User: An aspartate sits in a loop between helices of a bacterial DUF2089 domain-containing protein, and my nanobody design is modelled against that patch. How do the two meet?

Target: MKTSLPPWLEALDEEDQQFLRRFVLSSGSLKALCDEYDVSYPTLRARLDRLISKVKAVEDPRAADAFERKLRVLVADGKIPAALARELLKAHRSAAEER

Starting nanobody: QVQLQESGGGLEQAGDSLRLSCAASGLTYGFQIDGWFRQAPGKEREFVAYINYDATRIYYTNSVKGRFTISRDNAKNTVYLQMNSLKPEDTAVYYCARRELGRGLRSESEVDYWGQGTQVTVSS

Predicted starting complex, target first:
């Protein structure tokens, strides 16, 4: 078990970690990564934006609890549609209000 | 850790069309290059076509240009080869191939993962 990793780093899957590693090794140059990955700049821009959104979702202080934070991360990671997450969040908040 | 499986091969007449599929499974790292190679009886395996991840770079060997079309569906992790105007010279075992990192995919030395192959036979 990794006991010293910050939450945003623990949330990264293997694909995220490989991208982050290559981004650091390229000194933050998306242009260099276009050559390395043989893909277009818009594709790399979108991949970076997805990573940024995921980190922001993990660190978002507006999330009322761990369930809401998890939903935001799943949306940022593209695992569930935002519309579905909003429905699940409404149900979650309704249940919490009944307490 | 990637497994590639071709399908769609068969026996066709010259002038006919055939579509090959290559389904990938296992862990992917996001921006792989995929391609097709073929091996005719008694010959070395040769490059046919490749496509990069976002389909902005696509290349064909000269003998298939204008007849074959490579495409991909990243949501299904599947690559296709549409083969039109088939000729007896297209008879071969077709292999899908994947390169995880690098520029292009034109030689066997660049391939990280191979499929098991599917037979395409074109009679005159």
């Amino acid at each position: 078990m990794k006991t010293s990793l910050p939450p945003w780093l623990e949330a990264l899957d293997e694909e995220d970690q490989q991208f982050l590693r290559r981004f650091v090794l390229s000194s933050g140059s998306l242009k260099a990564l276009c050559d390395e990955y043989d893909v277009s700049y818009p594709t790399l821009r979108a991949r970076l934006d997805r990573l940024i959104s995921k980190v922001k979702a993990v660190e978002d202080p507006r999330a009322a609890d761990a369930f809401e934070r998890k939903l935001r991360v799943l949306v940022a990671d593209g695992k569930i549609p935002a519309a579905l997450a909003r429905e699940l969040l409404k149900a979650h908040r309704s249940a919490a209000e009944e307490r | 850790q990637v497994q590639l499986q071709e399908s769609g091969g068969g026996l066709e007449q010259a002038g006919d069309s055939l579509r090959l599929s290559c389904a990938a499974s296992g862990l992917t790292y996001g921006f792989q290059i995929d391609g097709w190679f073929r091996q005719a009886p008694g010959k070395e395996r040769e490059f046919v076509a490749y496509i990069n991840y976002d389909a902005t770079r696509i290349y064909y060997t000269n003998s298939v240009k204008g007849r074959f079309t490579i495409s991909r569906d990243n949501a299904k992790n599947t690559v296709y080869l549409q083969m039109n105007s088939l000729k007896p010279e297209d008879t071969a075992v077709y292999y899908c191939a994947r390169r995880e990192l690098g520029r292009g995919l034109r030689s066997e030395s660049e391939v990280d993962y191979w499929g098991q192959g599917t037979q395409v036979t074109v009679s005159s």

Advisor: Every structure and binding effect here is a computer prediction, not a measurement. Numbering is sequential along each chain, with no antibody scheme.

That aspartate, target Asp38, is surrounded by the nanobody's Ile33, Asn52, Arg57 and Gly104. CDR1 also reaches target Glu14 and a largely hydrophobic patch around Tyr37. CDR2 meets target Ser40 and Thr43, while CDR3 lies along target Asp35 and Glu36. Each mutant is compared with the baseline, the best nanobody so far.

User: What does Phe31→Gln/Tyr53→Ile/Arg103→Tyr do?

Advisor: It is predicted to diminish binding sharply. In the baseline, Phe31 rests against target Tyr37, Val39, Thr43, Leu44 and Arg47, Tyr53 skims that patch, and Arg103 pairs with target Asp35. The mutant cannot be placed reliably, so lost hydrophobic packing and charge pairing are only inferred causes.

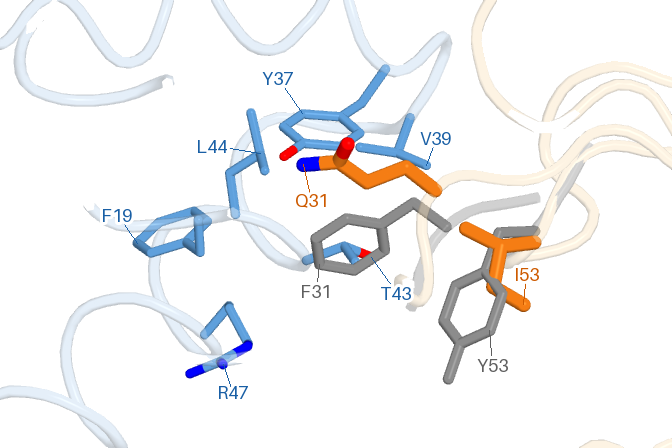
Phe31→Gln/Tyr53→Ile overlaid on the baseline pose, with old side chains gray, new ones orange, and target residues, including Tyr37, Val39 and Thr43, blue. Throughout, dashed lines are the polar contacts of just the one model drawn; the text follows the consensus of the predictions, so the two can differ.

User: And Asp54→Met/Leu101→Met/Arg103→Lys?

Advisor: This scores far below the baseline, with no dependable pose. Asp54 hydrogen-bonds to target Ser40 and Thr43, which methionine is poorly suited to do. The CDR3 substitutions are milder chemically, but their share is unknown.

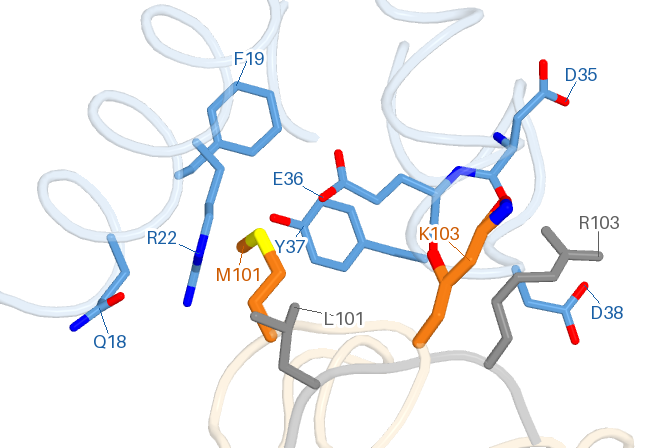
Leu101→Met/Arg103→Lys near target Arg22, Asp35, Glu36 and Tyr37.

User: How about Thr28→Arg/Asp54→Glu/Gly102→Thr?

Advisor: It scores about level, so the baseline stays. Glu54 keeps the hydrogen bonds to target Ser40 and Thr43, suggesting that either carboxylate fits. Residue 28 still only grazes target Glu15. Thr102 loses glycine's backbone bond to target Glu36, and Leu101 slips off that residue too. Target Asp38 gains a hydrogen bond from Tyr50 but loses its contacts with Ile33 and Gly104.

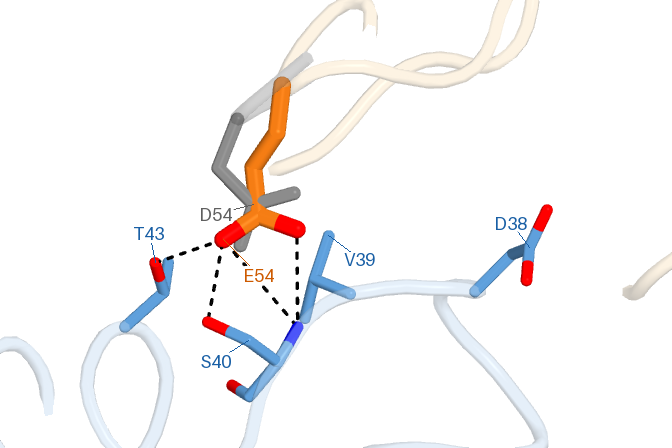
Asp54→Glu beside target Val39, Ser40 and Thr43.

User: What happens with Asp54→Pro/Leu101→Gln/Gly102→Arg?

Advisor: The combination is computed to be strongly unfavorable, and its placement is uncertain. Proline removes the CDR2 carboxylate, glutamine puts a polar group where Leu101 lies against target Arg22, Glu36 and Tyr37, and Arg102 may crowd the neighboring backbone contact.

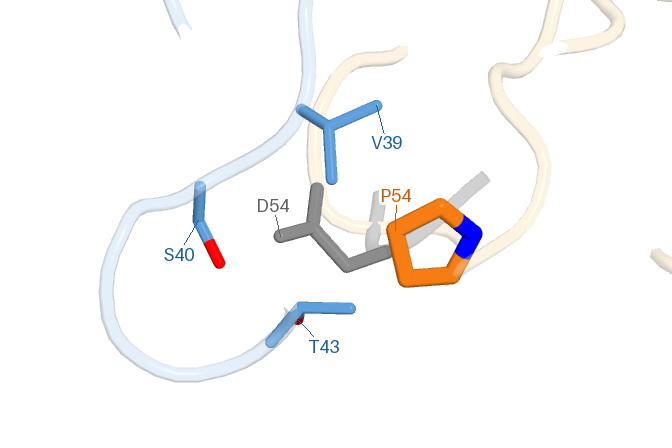
Asp54→Pro with target Val39, Ser40 and Thr43.

User: And Asn52→Tyr/Asp54→Leu/Gly102→Asn?

Advisor: These substitutions are expected to reduce affinity greatly. Asn52 normally hydrogen-bonds to the backbone of target Asp38, close to the bonds made by Asp54. No clear pose emerges, but two larger, greasier side chains plausibly spoil CDR2's polar fit to the target loop.

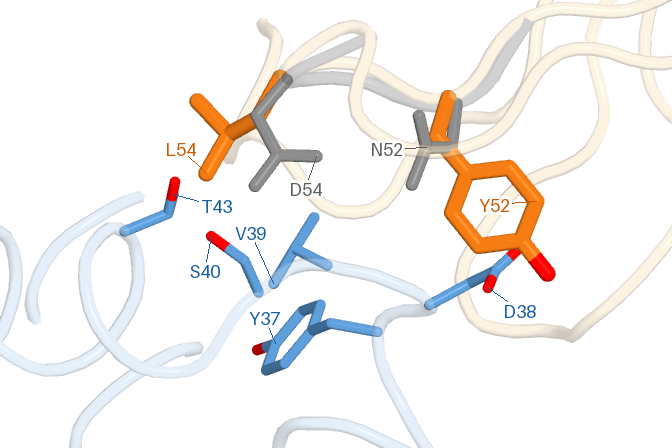
Asn52→Tyr/Asp54→Leu overlaid on the baseline pose, by target Asp38, Ser40 and Thr43.

User: What about Ile33→Tyr/Arg57→Leu?

Advisor: The pair scores far below the baseline. Both original residues meet target Asp38, Ile33 through packing and Arg57 through a salt bridge. Leucine cannot pair with that charge and tyrosine may be too bulky, though there is no trustworthy pose to check.

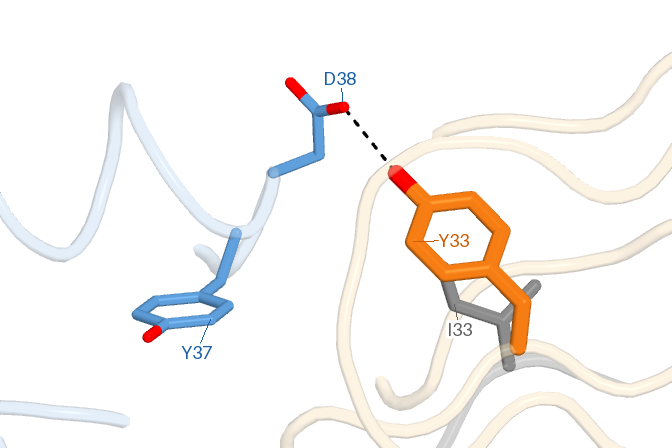
Ile33→Tyr next to target Tyr37 and Asp38.

User: How does Asn52→Pro/Leu101→Ile/Gly104→His fare?

Advisor: Binding is predicted to diminish steeply, and the nanobody has no settled placement. Asn52 and the Gly104 backbone both hydrogen-bond to target Asp38. Proline lacks asparagine's amide side chain, and histidine may distort CDR3, putting both bonds at risk.

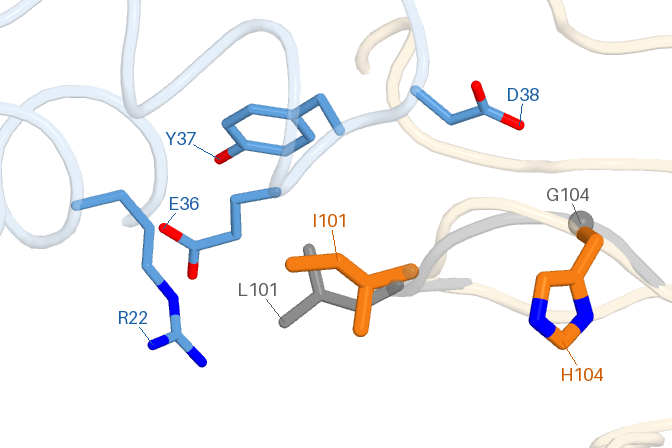
Leu101→Ile/Gly104→His overlaid on the baseline pose, near target Arg22, Glu36 and Asp38.

User: And Thr28→Pro/Asp54→Ser?

Advisor: That is computed to be highly unfavorable. Serine is uncharged and may be too short to bridge target Ser40 and Thr43 as Asp54 does. Thr28 hardly meets target Glu15, but proline could bend CDR1. With the pose unresolved, either might be responsible.

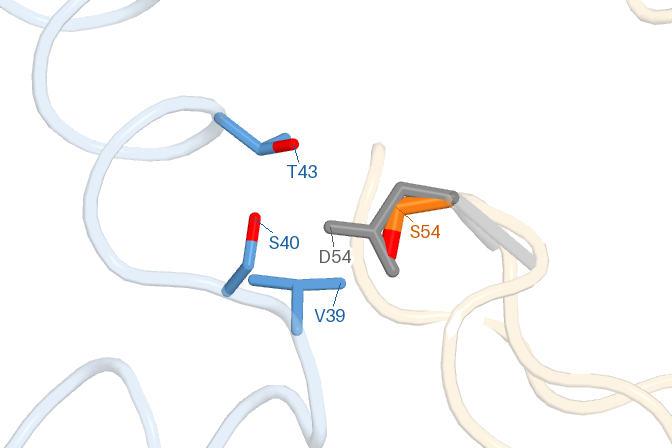
Asp54→Ser overlaid on the baseline pose, beside target Ser40 and Thr43.

User: What does Thr56→Ser/Leu101→Ile do?

Advisor: Predicted binding is essentially unchanged, and the baseline is kept. Residue 56 in CDR2 only brushes target Ser40 either way. Ile101 holds on to target Arg22 while giving up leucine's packing with Glu36 and Tyr37, so this position seems to tolerate some change in hydrophobic shape.

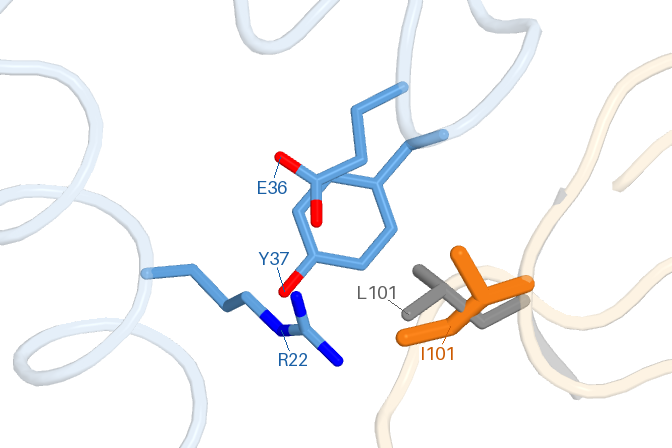
Leu101→Ile against target Arg22, Glu36 and Tyr37.

User: How about Gly30→Tyr/Phe31→Gln/Asp54→Tyr?

Advisor: A large reduction in affinity is expected. The mutant gives up both Phe31's hydrophobic ring and Asp54's carboxylate, and adds bulk where Gly30 skirts target Glu15. Any of these could explain why it finds no convincing pose.

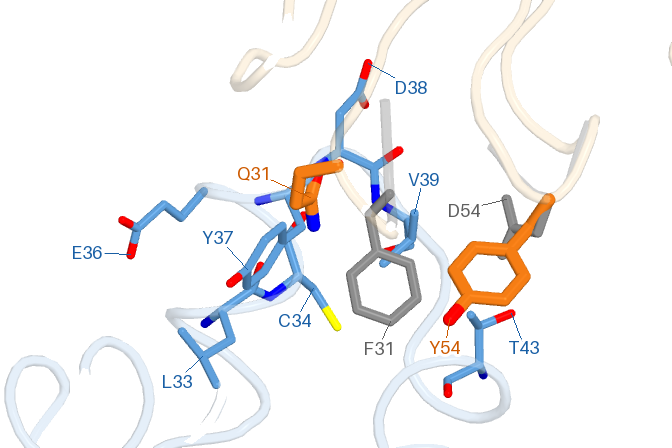
Phe31→Gln/Asp54→Tyr overlaid on the baseline pose, with target Tyr37, Val39 and Thr43.

User: And Leu27→Gln/Phe31→Ile/Thr56→Arg?

Advisor: It scores below the baseline. Leu27 originally leans on target Glu14, and Thr56 lies at the rim by target Ser40. Isoleucine keeps position 31 hydrophobic, but branches near the backbone and may fit the patch less well. The pose is too uncertain to assign a cause.

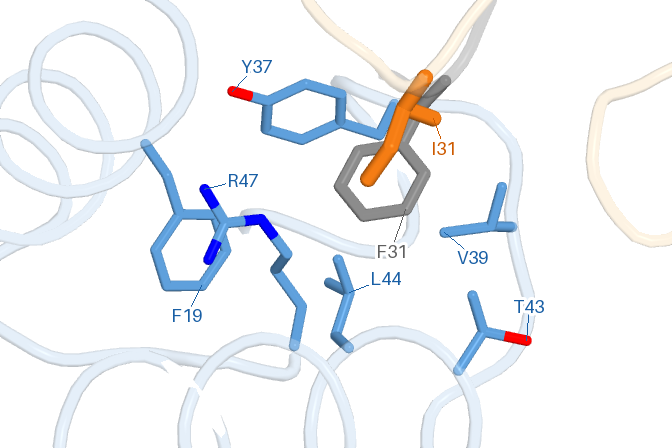
Phe31→Ile among target Tyr37, Val39, Leu44 and Arg47.

User: What comes of Thr28→His/Asn52→Trp/Gly102→Tyr?

Advisor: This mutant is computed to be very unfavorable, with no reliable placement. Asn52 and Gly102 are small residues that bond to the target backbone at Asp38 and Glu36, respectively. Large rings probably obstruct that close approach, whereas position 28 is peripheral.

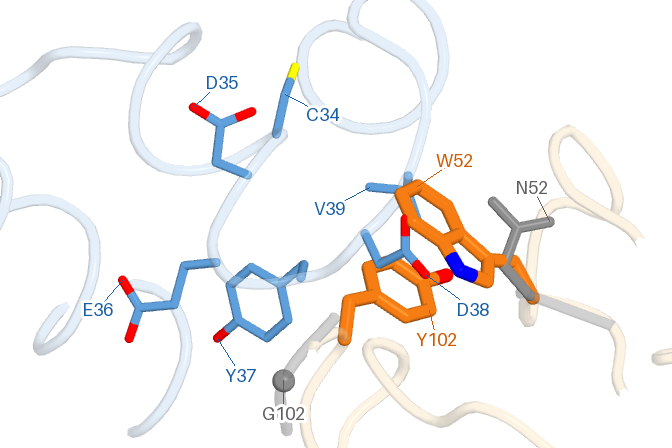
Asn52→Trp/Gly102→Tyr overlaid on the baseline pose, near target Glu36, Tyr37 and Asp38.

User: And Tyr29→Trp/Thr56→Pro/Gly102→Ala?

Advisor: Together they are predicted to diminish binding severely. Tyr29 in CDR1 lies against target Glu14 and Gln18 and hydrogen-bonds to the glutamate. Tryptophan is larger and lacks the hydroxyl, while proline and alanine could restrict their loops. No firm pose distinguishes these possibilities.

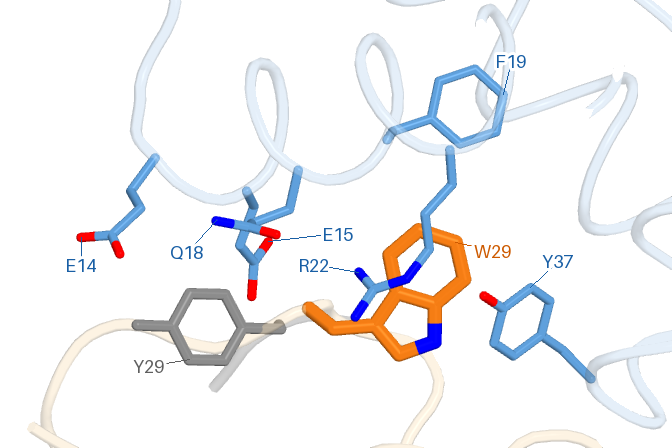
Tyr29→Trp beside target Glu14, Glu15 and Gln18.

User: What about Tyr50→Lys/Tyr53→Met?

Advisor: It scores far below the baseline and cannot be positioned with confidence. The contacts don't explain this, since Tyr50 only grazes target Asp38, and Tyr53 target Val39 and Thr43. The rings may help support CDR2's shape.

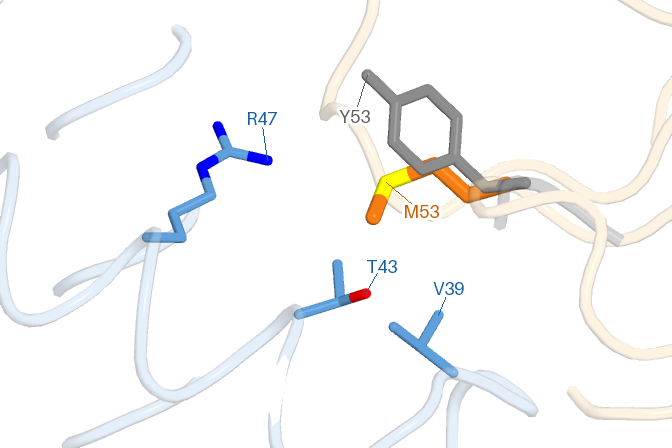
Tyr53→Met near target Val39, Thr43 and Arg47.

User: How does Gly30→Asn/Asn52→Thr/Leu101→Asp fare?

Advisor: It is expected to reduce affinity substantially. Asp101 replaces a hydrophobic contact with a negative charge near target Glu36, although target Arg22 is also close. Thr52 may miss the backbone of target Asp38, and Asn30 may alter CDR1. Without a dependable pose, these remain guesses.

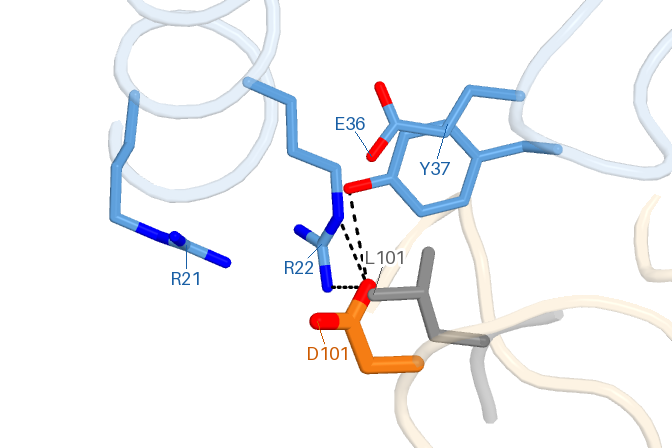
Leu101→Asp with target Arg22, Glu36 and Tyr37.

User: And Glu100→Trp/Arg103→Lys?

Advisor: This pair is predicted to boost binding, and both CDR3 substitutions enter the baseline. Glu100 has no steady target contact, while Trp100 lightly touches target Tyr37. Lys103 preserves the salt bridge to target Asp35 and adds packing against it. Removing a negative charge near this acidic stretch may also help, but neither substitution is tested alone.

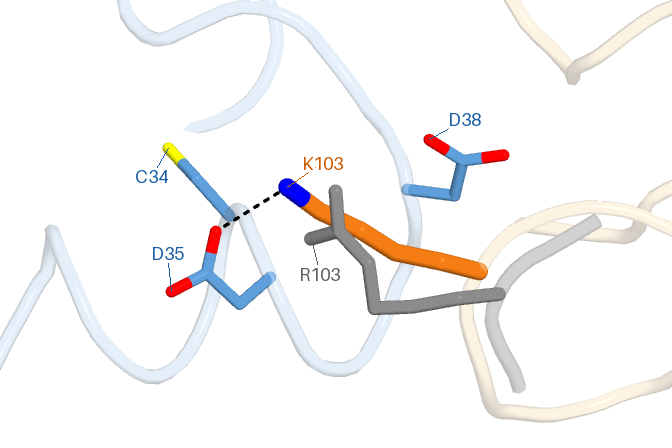
Arg103→Lys beside target Cys34, Asp35 and Asp38.

User: What does Tyr53→Phe/Asp54→Ser/Leu101→Met do?

Advisor: Against the new baseline it is computed to be strongly unfavorable, with an unresolved pose. Ser54 again removes the carboxylate that bonds to target Ser40 and Thr43, making it a likely contributor. Losing Tyr53's hydroxyl or reshaping Leu101's contact with target Arg22 could also matter.

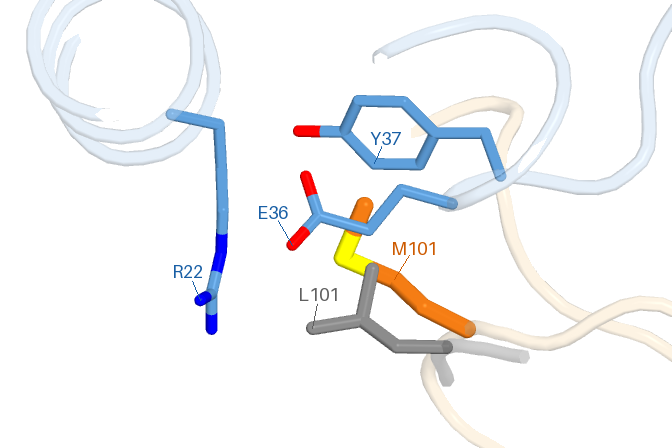
Leu101→Met overlaid on the baseline pose, by target Arg22, Glu36 and Tyr37.

User: How about Leu27→Arg/Phe31→Leu/Ile33→Lys?

Advisor: These CDR1 substitutions are expected to enhance affinity, and all are carried forward. Arg27 still packs against target Glu14 and adds a salt bridge. Lys33 keeps the contact with target Asp38, and now also lies against Tyr37 and hydrogen-bonds to its backbone. Leu31 retains target Tyr37 and Arg47 but lets go of Val39 and Thr43. Nearby, Tyr50 gains a hydrogen bond to target Asp38, and Asn52 gains packing there. The new polar contacts plausibly outweigh the smaller hydrophobic footprint, though the credit belongs to the set.

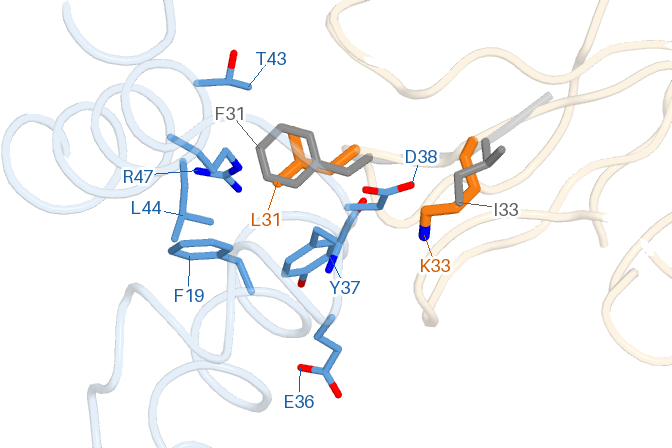
Phe31→Leu/Ile33→Lys among target Tyr37, Asp38 and Arg47.

User: Which design comes out best overall?

Advisor: The one carrying Leu27→Arg/Phe31→Leu/Ile33→Lys/Glu100→Trp/Arg103→Lys. It scores far above the start, and its interface is predicted with moderate confidence.

Final nanobody: QVQLQESGGGLEQAGDSLRLSCAASGRTYGLQKDGWFRQAPGKEREFVAYINYDATRIYYTNSVKGRFTISRDNAKNTVYLQMNSLKPEDTAVYYCARRWLGKGLRSESEVDYWGQGTQVTVSS

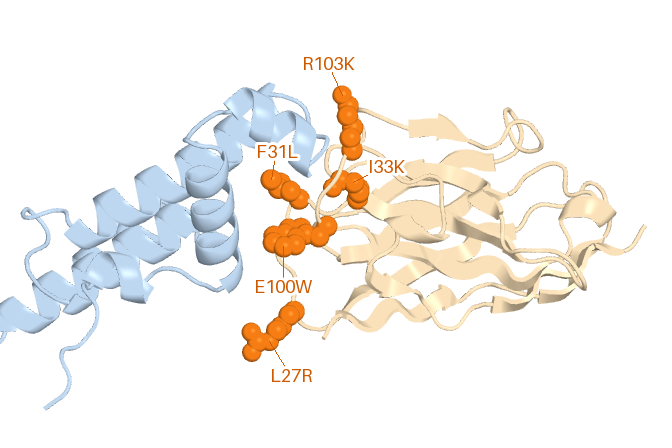
The whole final complex, with the target pale blue, the nanobody pale orange and side chains that differ from the start as orange spheres.

User: So what does this target want from a binder?

Advisor: The predictions favor positive charges and hydrogen-bond donors facing its acidic surface. Target Asp38 is the hub, engaged by the nanobody's Lys33, Tyr50, Asn52, Arg57 and Gly104 backbone. On the flanks, Arg27 pairs with target Glu14 and Lys103 with target Asp35.

Position 54 is the exception, where a carboxylate appears to suit target Ser40 and Thr43. Glutamate is tolerated, while every mutant with another replacement scores far lower, though each also carries other substitutions.

Packing comes from Tyr29 against target Glu14 and Gln18, and from hydrophobic residues at 31 and 101 around target Tyr37. Leucine serves at both, and isoleucine is tolerated at 101. Glycine at 102 allows a backbone bond to target Glu36, although one mutant with threonine loses that bond and holds level.

The predictions argue against combinations that put prolines in the loops, bulky rings at 52 or 102, or polar residues at 31 or 101, and against those that strip away Arg57 or the CDR2 tyrosines.